Mutating an antibody Fv against a Caulobacter HicB-like antitoxin

The target is a HicB-like antitoxin domain-containing protein from Caulobacter: MRYFAIVESHDGEYGVSFPDLPGCVAMGATPEAALSNAVLALRDWSATYLRQEPLMPTPSSEQAVRQAYEGDIAPGAALALVALERPCLRVGC

The starting Fv, with heavy (H:) and light (L:) chains each numbered sequentially and unprefixed residues belonging to the target: VH: QVQLVESGGGVVQPGRSLRLSCAASGFTFSRSDMHWVRQTPDRGLEWVAIITAHGNRKFYADSVKGRFTISRDNYKNTLYLQMNSLRAEDTAVYFCARDSAGLRFGSAMGYWGQGTLVTVSS VL: DIQMTQSPSTLSASVGDRVTITCRASQSVYFGLAWYQQKPGKAPKLLIYKISTLQTGVPSRFSGSGSGTEFTLTISGLQPDDFVTYYCLQTFLTYTFGQGTKVEIK

Structure prediction before any mutation:
Amino acid sequence: MRYFAIVESHDGEYGVSFPDLPGCVAMGATPEAALSNAVLALRDWSATYLRQEPLMPTPSSEQAVRQAYEGDIAPGAALALVALERPCLRVGC
Amino acid sequence: QVQLVESGGGVVQPGRSLRLSCAASGFTFSRSDMHWVRQTPDRGLEWVAIITAHGNRKFYADSVKGRFTISRDNYKNTLYLQMNSLRAEDTAVYFCARDSAGLRFGSAMGYWGQGTLVTVSS
Amino acid sequence: DIQMTQSPSTLSASVGDRVTITCRASQSVYFGLAWYQQKPGKAPKLLIYKISTLQTGVPSRFSGSGSGTEFTLTISGLQPDDFVTYYCLQTFLTYTFGQGTKVEIK
Repeated sequence: MRYFAIVESHDGEYGVSFPDLPGCVAMGATPEAALSNAVLALRDWSATYLRQEPLMPTPSSEQAVRQAYEGDIAPGAALALVALERPCLRVGC
Repeated sequence: QVQLVESGGGVVQPGRSLRLSCAASGFTFSRSDMHWVRQTPDRGLEWVAIITAHGNRKFYADSVKGRFTISRDNYKNTLYLQMNSLRAEDTAVYFCARDSAGLRFGSAMGYWGQGTLVTVSS
Repeated sequence: DIQMTQSPSTLSASVGDRVTITCRASQSVYFGLAWYQQKPGKAPKLLIYKISTLQTGVPSRFSGSGSGTEFTLTISGLQPDDFVTYYCLQTFLTYTFGQGTKVEIK
């Protein structure tokens, strides 16, 4: 399952936010570091969310994200696609 | 100037319904995530719900899930909270709040209304 | 559910004092930590967001620090208007306030 994330500069750092997952954010000194931290944040966010909810929110399409946030995305911001990683289950995977 | 004005509070009996409204002005409402937060003297501040800017995602506190519905009308610049199956513990001052504009990274509720009182009693 | 434990519940101090208020989260909340001030009968006022970023118009005597699960609000040189209630808020997943700290004049 993959979620679009917005990568943008913020106060001399880089931030990553997930339009579908309010509050799921990460920061880093470089875009690469911020994205690495966002993978961890997404994993922690999803683990906590699924304790109380049966299913993750359905990911939005790129088009839906761009339409919803057109004009709010800062100049030089980028969209990234971030995978929600799961432990591989044995037989029955 | 950012302004949020809640209305629709009042006294209702348990099991009844109530709809709160929040009129927004002074900012681009359709580009802001919006919250409901409630407060009582004994439990302090309690977050109730969030709705995303275009209304495509809604999240609720466990205490209200299945009973409350957050919604918005971006044409009317109005946020709503439909409260069904009200209980005594839902008695509180209800605030609407704007998520901090352009502050997605660790964002918080930067602008608040003055609140509307909901009293649920028999 | 992410629990927030705020301490102390009540703090006695004098004008000019330096005080600290602590919040502890039950798990990492990353950058999703804010501090609010609330005067009686008023809506909460945002002081600090993203752990340490001061909201526009907030006096520089307020500062925030911390990381991971432990965070502090520091008020350097308390003023008469600061003897009110303060809340932390986590914003990482859902939204959880601390129980509040009332700062009282000694």

All structures and binding outcomes here are computed predictions, not assay measurements.

1. The first design is H:F105W/L:Y30I. In CDR-H3, H:Phe105 rests on Glu8, His10, Gly15, Val16, Ser17 and Met27, while L:Tyr30 in CDR-L1 packs against Ala41 and Asp44 and hydrogen-bonds to Asp44 and the Leu40 backbone. With both mutations, predicted binding is poorer, so the starting Fv remains the working design. The tryptophan misses Val16 and Met27, and the isoleucine, lacking a hydroxyl, keeps only Ala41. Either loss could be responsible.

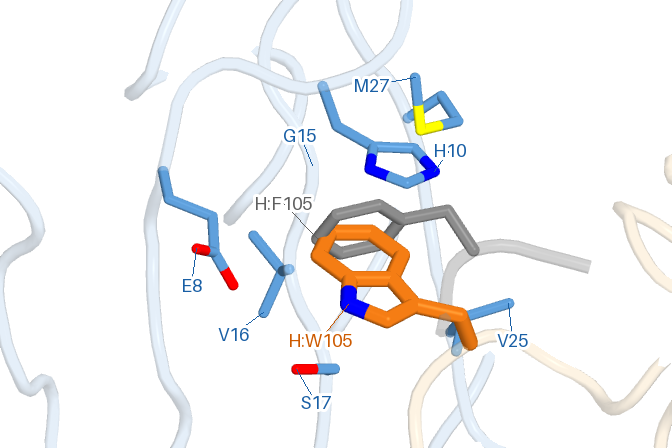
H:F105W near Glu8, His10, Ser17 and Met27, with the old side chain gray, the new one orange and target residues blue. In every panel, a dashed line is a polar contact in that particular model; the description keeps to bonds found in a majority of the models.

2. H:R57K changes a CDR-H2 arginine that forms a salt bridge with Asp20 and hydrogen-bonds to Ser60 and the Thr58 backbone. The mutation is predicted to enhance affinity and enters the working design. Lysine keeps the salt bridge and backbone bond and adds packing against Asp20, Pro57 and Thr58, while H:Asn56 takes over the bond to Ser60. The slimmer side chain probably fits more closely while supplying the same charge.

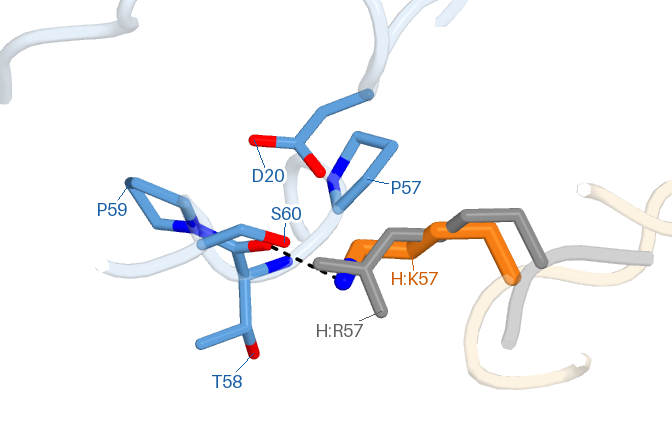
H:R57K beside Asp20, Pro57, Thr58 and Ser60.

3. L:F92L replaces a CDR-L3 ring that lies against helical Asp44 and Trp45, at a position whose backbone also hydrogen-bonds to Trp45. The computed verdict is a large loss, and the mutation is dropped. The complex cannot be modelled reliably, so no new contacts can be described. Leucine is hydrophobic too, which suggests that the size or flat shape of phenylalanine matters.

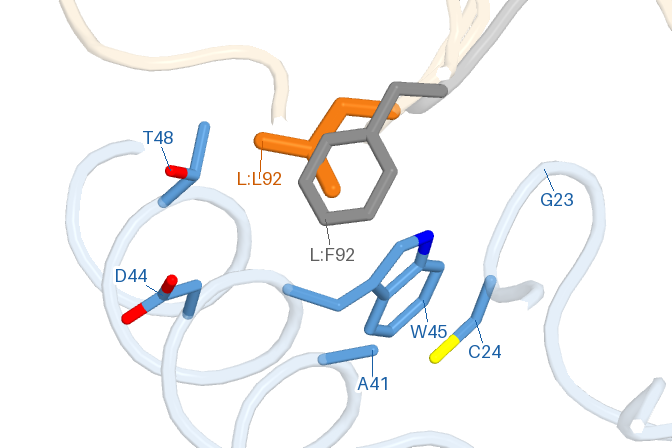
L:F92L near Cys24, Ala41, Asp44 and Trp45.

4. In H:R31Y/H:G106L, the outgoing CDR-H1 arginine leans on Gly71 and Asp72, and the CDR-H3 glycine only grazes Val25. The model says binding stays about the same, and neither mutation is kept. Tyrosine covers the same two residues, while leucine finds no lasting partner. A positive charge at H:31 appears dispensable.

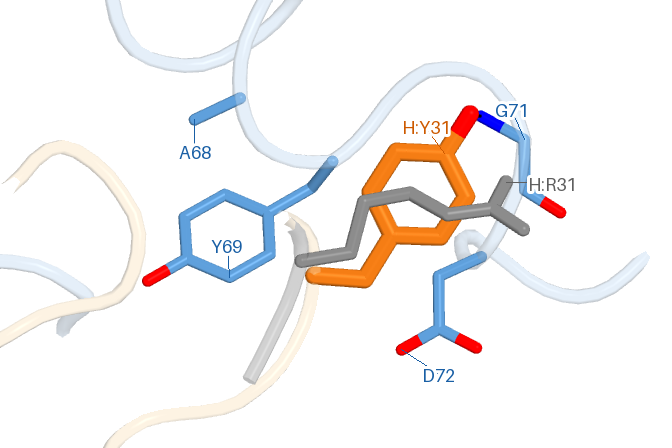
H:R31Y beside Gly71 and Asp72.

5. H:S107L enlarges a CDR-H3 serine that just brushes Gly23. If it were made, binding would probably be little changed, so the working design keeps serine. Leucine does pack against Gly23 and Val25, but the added contact brings no evident benefit.

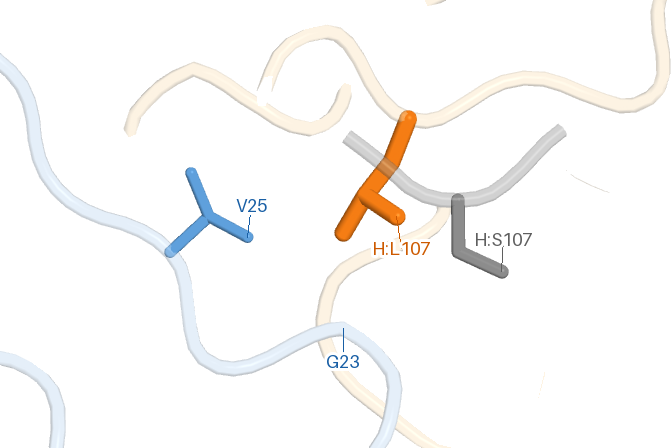
H:S107L beside Gly23 and Val25.

6. Next comes H:L103I/H:S107E/L:F92M. H:Leu103 in CDR-H3 has no stable partner, H:Ser107 skims Gly23, and L:Phe92 sits on Asp44 and Trp45. Binding is predicted to be far poorer, and all three are discarded. Isoleucine reaches Ile6, Tyr69 and Asp72, glutamate makes no steady contact, and methionine retains the partners of phenylalanine. These contacts do not explain the drop. Losing the ring is a suspect, given design 3, though an unpaired new charge might also cost something.

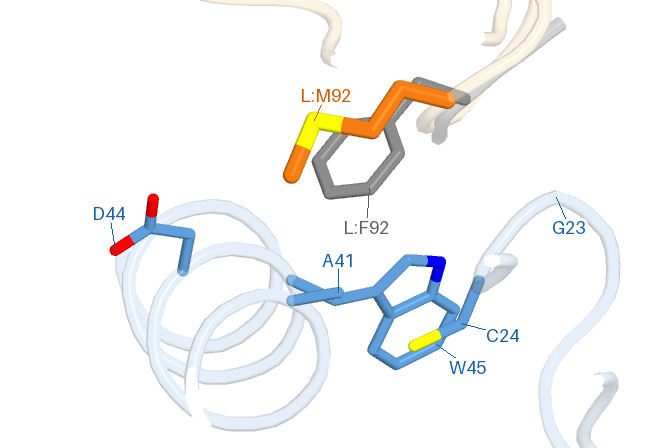
L:F92M near Cys24, Asp44 and Trp45.

7. H:H54Q alters a CDR-H2 histidine that packs against helical Ala68 and hydrogen-bonds to its backbone. The prediction is affinity-neutral, and the working design is unchanged. Glutamine keeps the packing without the hydrogen bond, and the bond from H:Asn56 to Ser60 also disappears. Neither bond seems essential.

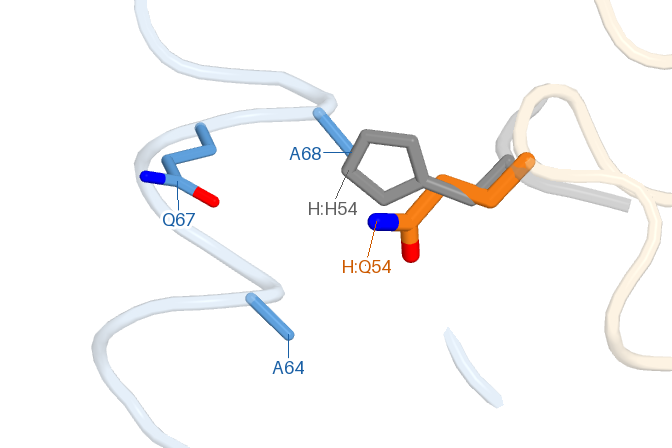
H:H54Q near Ala64, Gln67 and Ala68.

8. H:F105I/L:F92Y changes two rings: H:Phe105, now on Glu8, His10, Gly15 and Met27, and L:Phe92, on Asp44 and Trp45. The modelled verdict is a large loss, so both phenylalanines stay. Isoleucine gives up Glu8 and picks up Val16 and Val25. Tyrosine trades Asp44 for Cys24 and adds hydrogen bonds to the Ala41 and Trp45 backbones. The contacts offer no clear explanation, but the hydroxyl may be hard to accommodate, or the target's strands may prefer a flat ring at H:105.

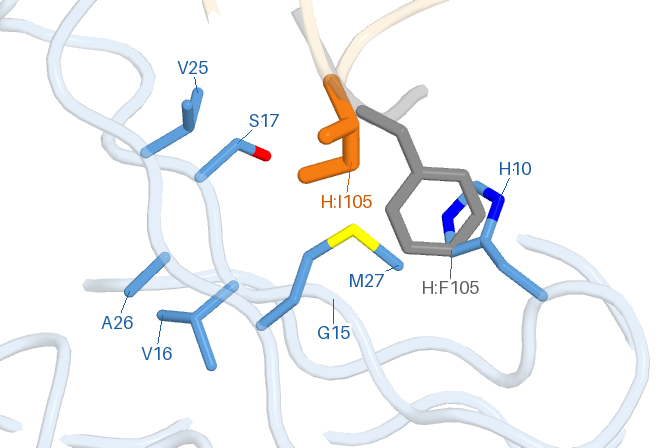
H:F105I among His10, Gly15, Val16, Val25 and Met27.

9. In H:N56G/H:G106Q/L:L93H, the CDR-H2 asparagine being replaced hydrogen-bonds to Ser60, the glycine grazes Val25, and the CDR-L3 leucine packs against Trp45, Thr48 and Tyr49. The model says the interface strengthens, and all three mutations join the working design. H:Gly56 loses touch with the target, H:Gln106 only brushes His10, and L:His93 keeps the partners of leucine. Nearby, H:Thr52 settles onto Pro22. Histidine may suit its aromatic neighbors, or glycine may let CDR-H2 relax, but no single mutation can be credited.

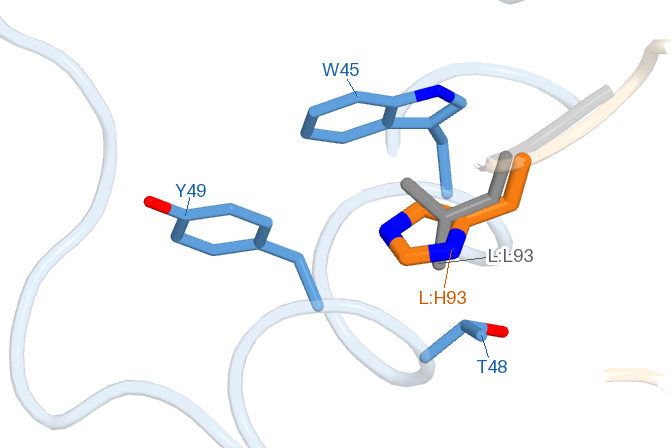
L:L93H against Trp45, Thr48 and Tyr49.

10. H:K57Y/L:Y95I replaces the lysine that pairs with Asp20, packs on Pro57 and bonds to the Thr58 backbone, plus a CDR-L3 tyrosine in faint contact with Pro22 and Gly23. If these were made, binding would probably be compromised, so neither is adopted. H:Tyr57 still touches Asp20 and bonds to Thr58, but loses the salt bridge and Pro57. L:Ile95 has no consistent contact. The missing charge is a plausible cause, although the light-chain mutation may contribute.

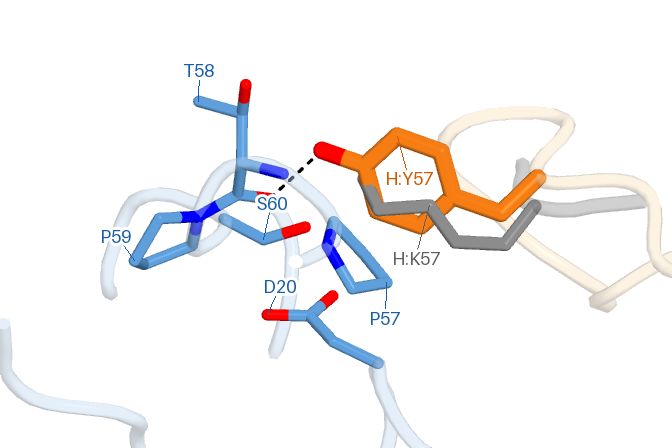
H:K57Y near Asp20, Pro57 and Thr58.

11. H:H54R/H:K57S changes the histidine on Ala68 and the lysine engaging Asp20, Pro57 and Thr58. Predicted binding is poorer, and the working design stands. Arginine merely keeps the Ala68 contact, serine loses all the partners of lysine, and H:Phe59 slips off Trp45. Serine is probably too short, and a charge at H:54 does not appear to replace the one facing Asp20.

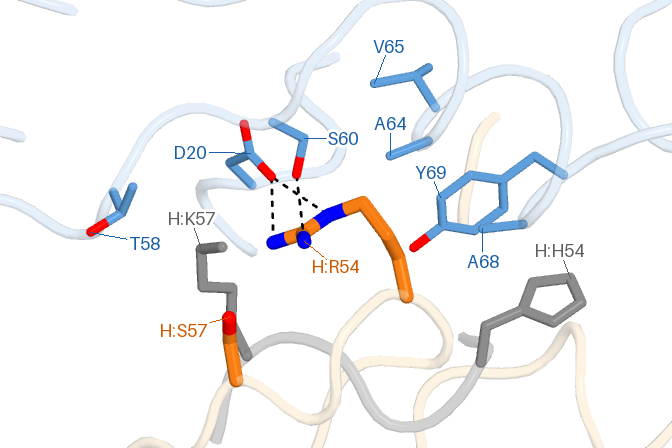
H:H54R/H:K57S near Asp20, Thr58 and Ala68.

12. H:R31K swaps the arginine resting on Asp72 for another positive residue. Its computed effect on affinity is neutral, and it is not carried forward. Lysine keeps that contact and adds a hydrogen bond to the Glu70 backbone. Together with design 4, this suggests a tolerant position.

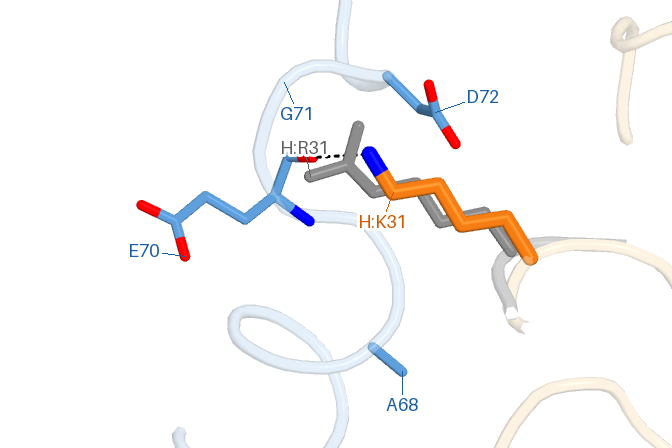
H:R31K near Glu70, Gly71 and Asp72.

13. H:T52S/H:H54T shrinks two CDR-H2 residues, the threonine on Pro22 and the histidine on Ala68. The predicted verdict is a loss, and both mutations are left behind. Neither new side chain holds a contact. H:Lys57 also loses Pro57 and its Asp20 salt bridge, and H:Phe59 loses Trp45. The spread of these losses suggests that the loop sits differently, though either mutation could be the cause.

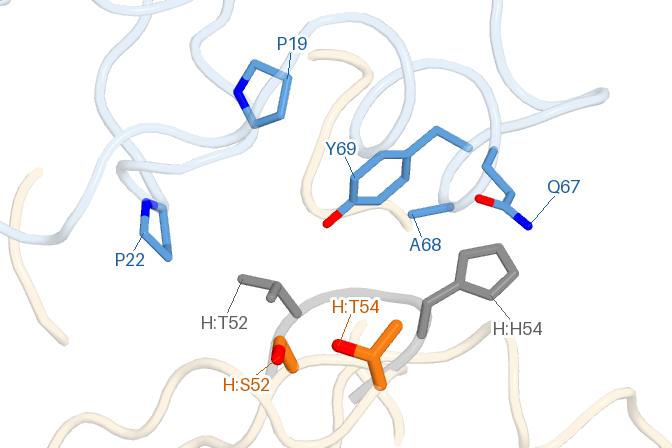
H:T52S/H:H54T near Pro22 and Ala68.

14. H:S107L returns in the current working design, where the serine has no regular target contact. The model says binding is essentially unchanged, and serine stays. Leucine again covers Gly23 and Val25, while H:Arg31 leaves Asp72. Filling this space seems to offer little in either background.

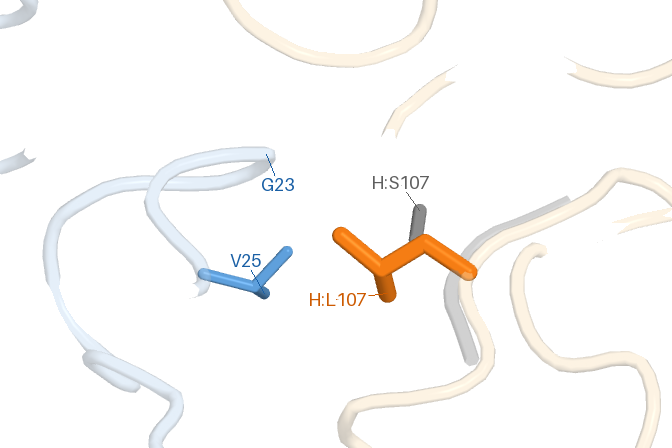
H:S107L next to Gly23 and Val25.

15. H:H54G/H:G55L changes the histidine on Ala68 and the adjacent glycine, which has no settled contact. If these were made, binding would probably improve, and both enter the working design. H:Gly54 only skims Ala68, but H:Leu55 nestles among Pro19, Asp20, Ser60, Ala64, Val65, Ala68 and Tyr69. The H:Ala53 backbone also gains a hydrogen bond to Tyr69. Leucine likely fills a largely hydrophobic hollow between loop and helix, with glycine perhaps providing room and flexibility, although neither mutation is tested alone.

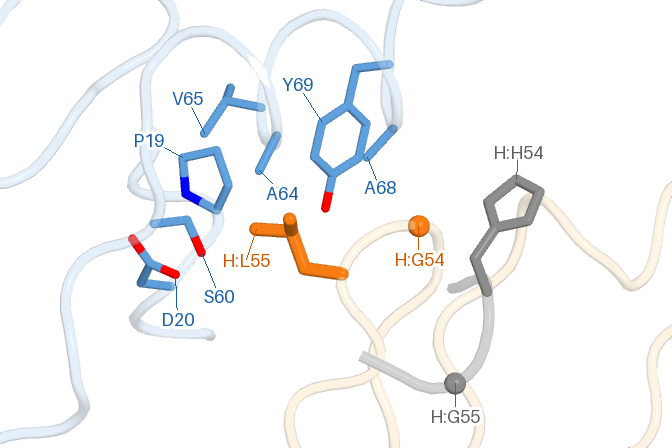
H:H54G/H:G55L near Pro19, Val65, Ala68 and Tyr69, with the old binder overlaid on the new pose.

Design 15 is the best overall, with a confidently modelled interface and predicted binding far better than that of the starting Fv. It carries H:H54G/H:G55L/H:N56G/H:R57K/H:G106Q/L:L93H.

Final sequence: VH: QVQLVESGGGVVQPGRSLRLSCAASGFTFSRSDMHWVRQTPDRGLEWVAIITAGLGKKFYADSVKGRFTISRDNYKNTLYLQMNSLRAEDTAVYFCARDSAGLRFQSAMGYWGQGTLVTVSS VL: DIQMTQSPSTLSASVGDRVTITCRASQSVYFGLAWYQQKPGKAPKLLIYKISTLQTGVPSRFSGSGSGTEFTLTISGLQPDDFVTYYCLQTFHTYTFGQGTKVEIK

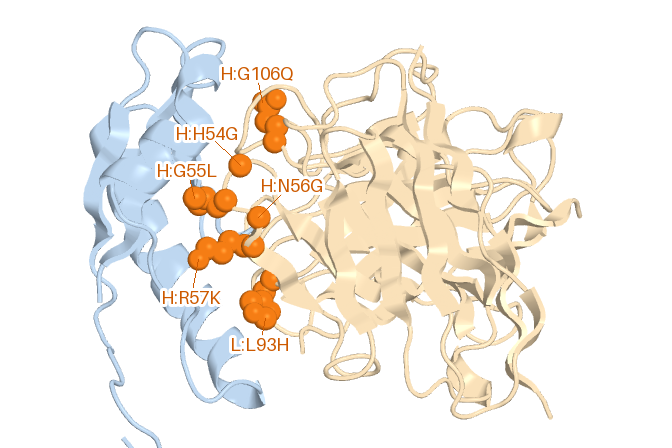
The final complex, with the target pale blue, the binder pale orange and side chains that differ from the start as orange spheres.

Against this target, the predictions favor a CDR-H2 that places leucine at H:55, flanked by glycines, in the hollow by Pro19, Val65 and Tyr69. They favor a long, positive side chain at H:57 facing Asp20, with lysine ahead of arginine, and retaining H:Thr52 on Pro22. On the helix bearing Asp44 and Trp45, they favor phenylalanine at L:92, the clearest requirement, since every design replacing it fares far worse. Histidine at L:93 and the hydrogen-bonding L:Tyr30 accompany it, while H:Phe105 covers the strands around Gly15 and Met27. Support for these three comes only from combined mutations.

The predictions argue against replacing either of these phenylalanines or removing the charge at H:57, and the mutations tried alone at H:31 and H:107 offer no gain. Extra contacts do not reliably improve predicted binding, and the favored designs add close packing while keeping the aromatic contacts and the Asp20 salt bridge.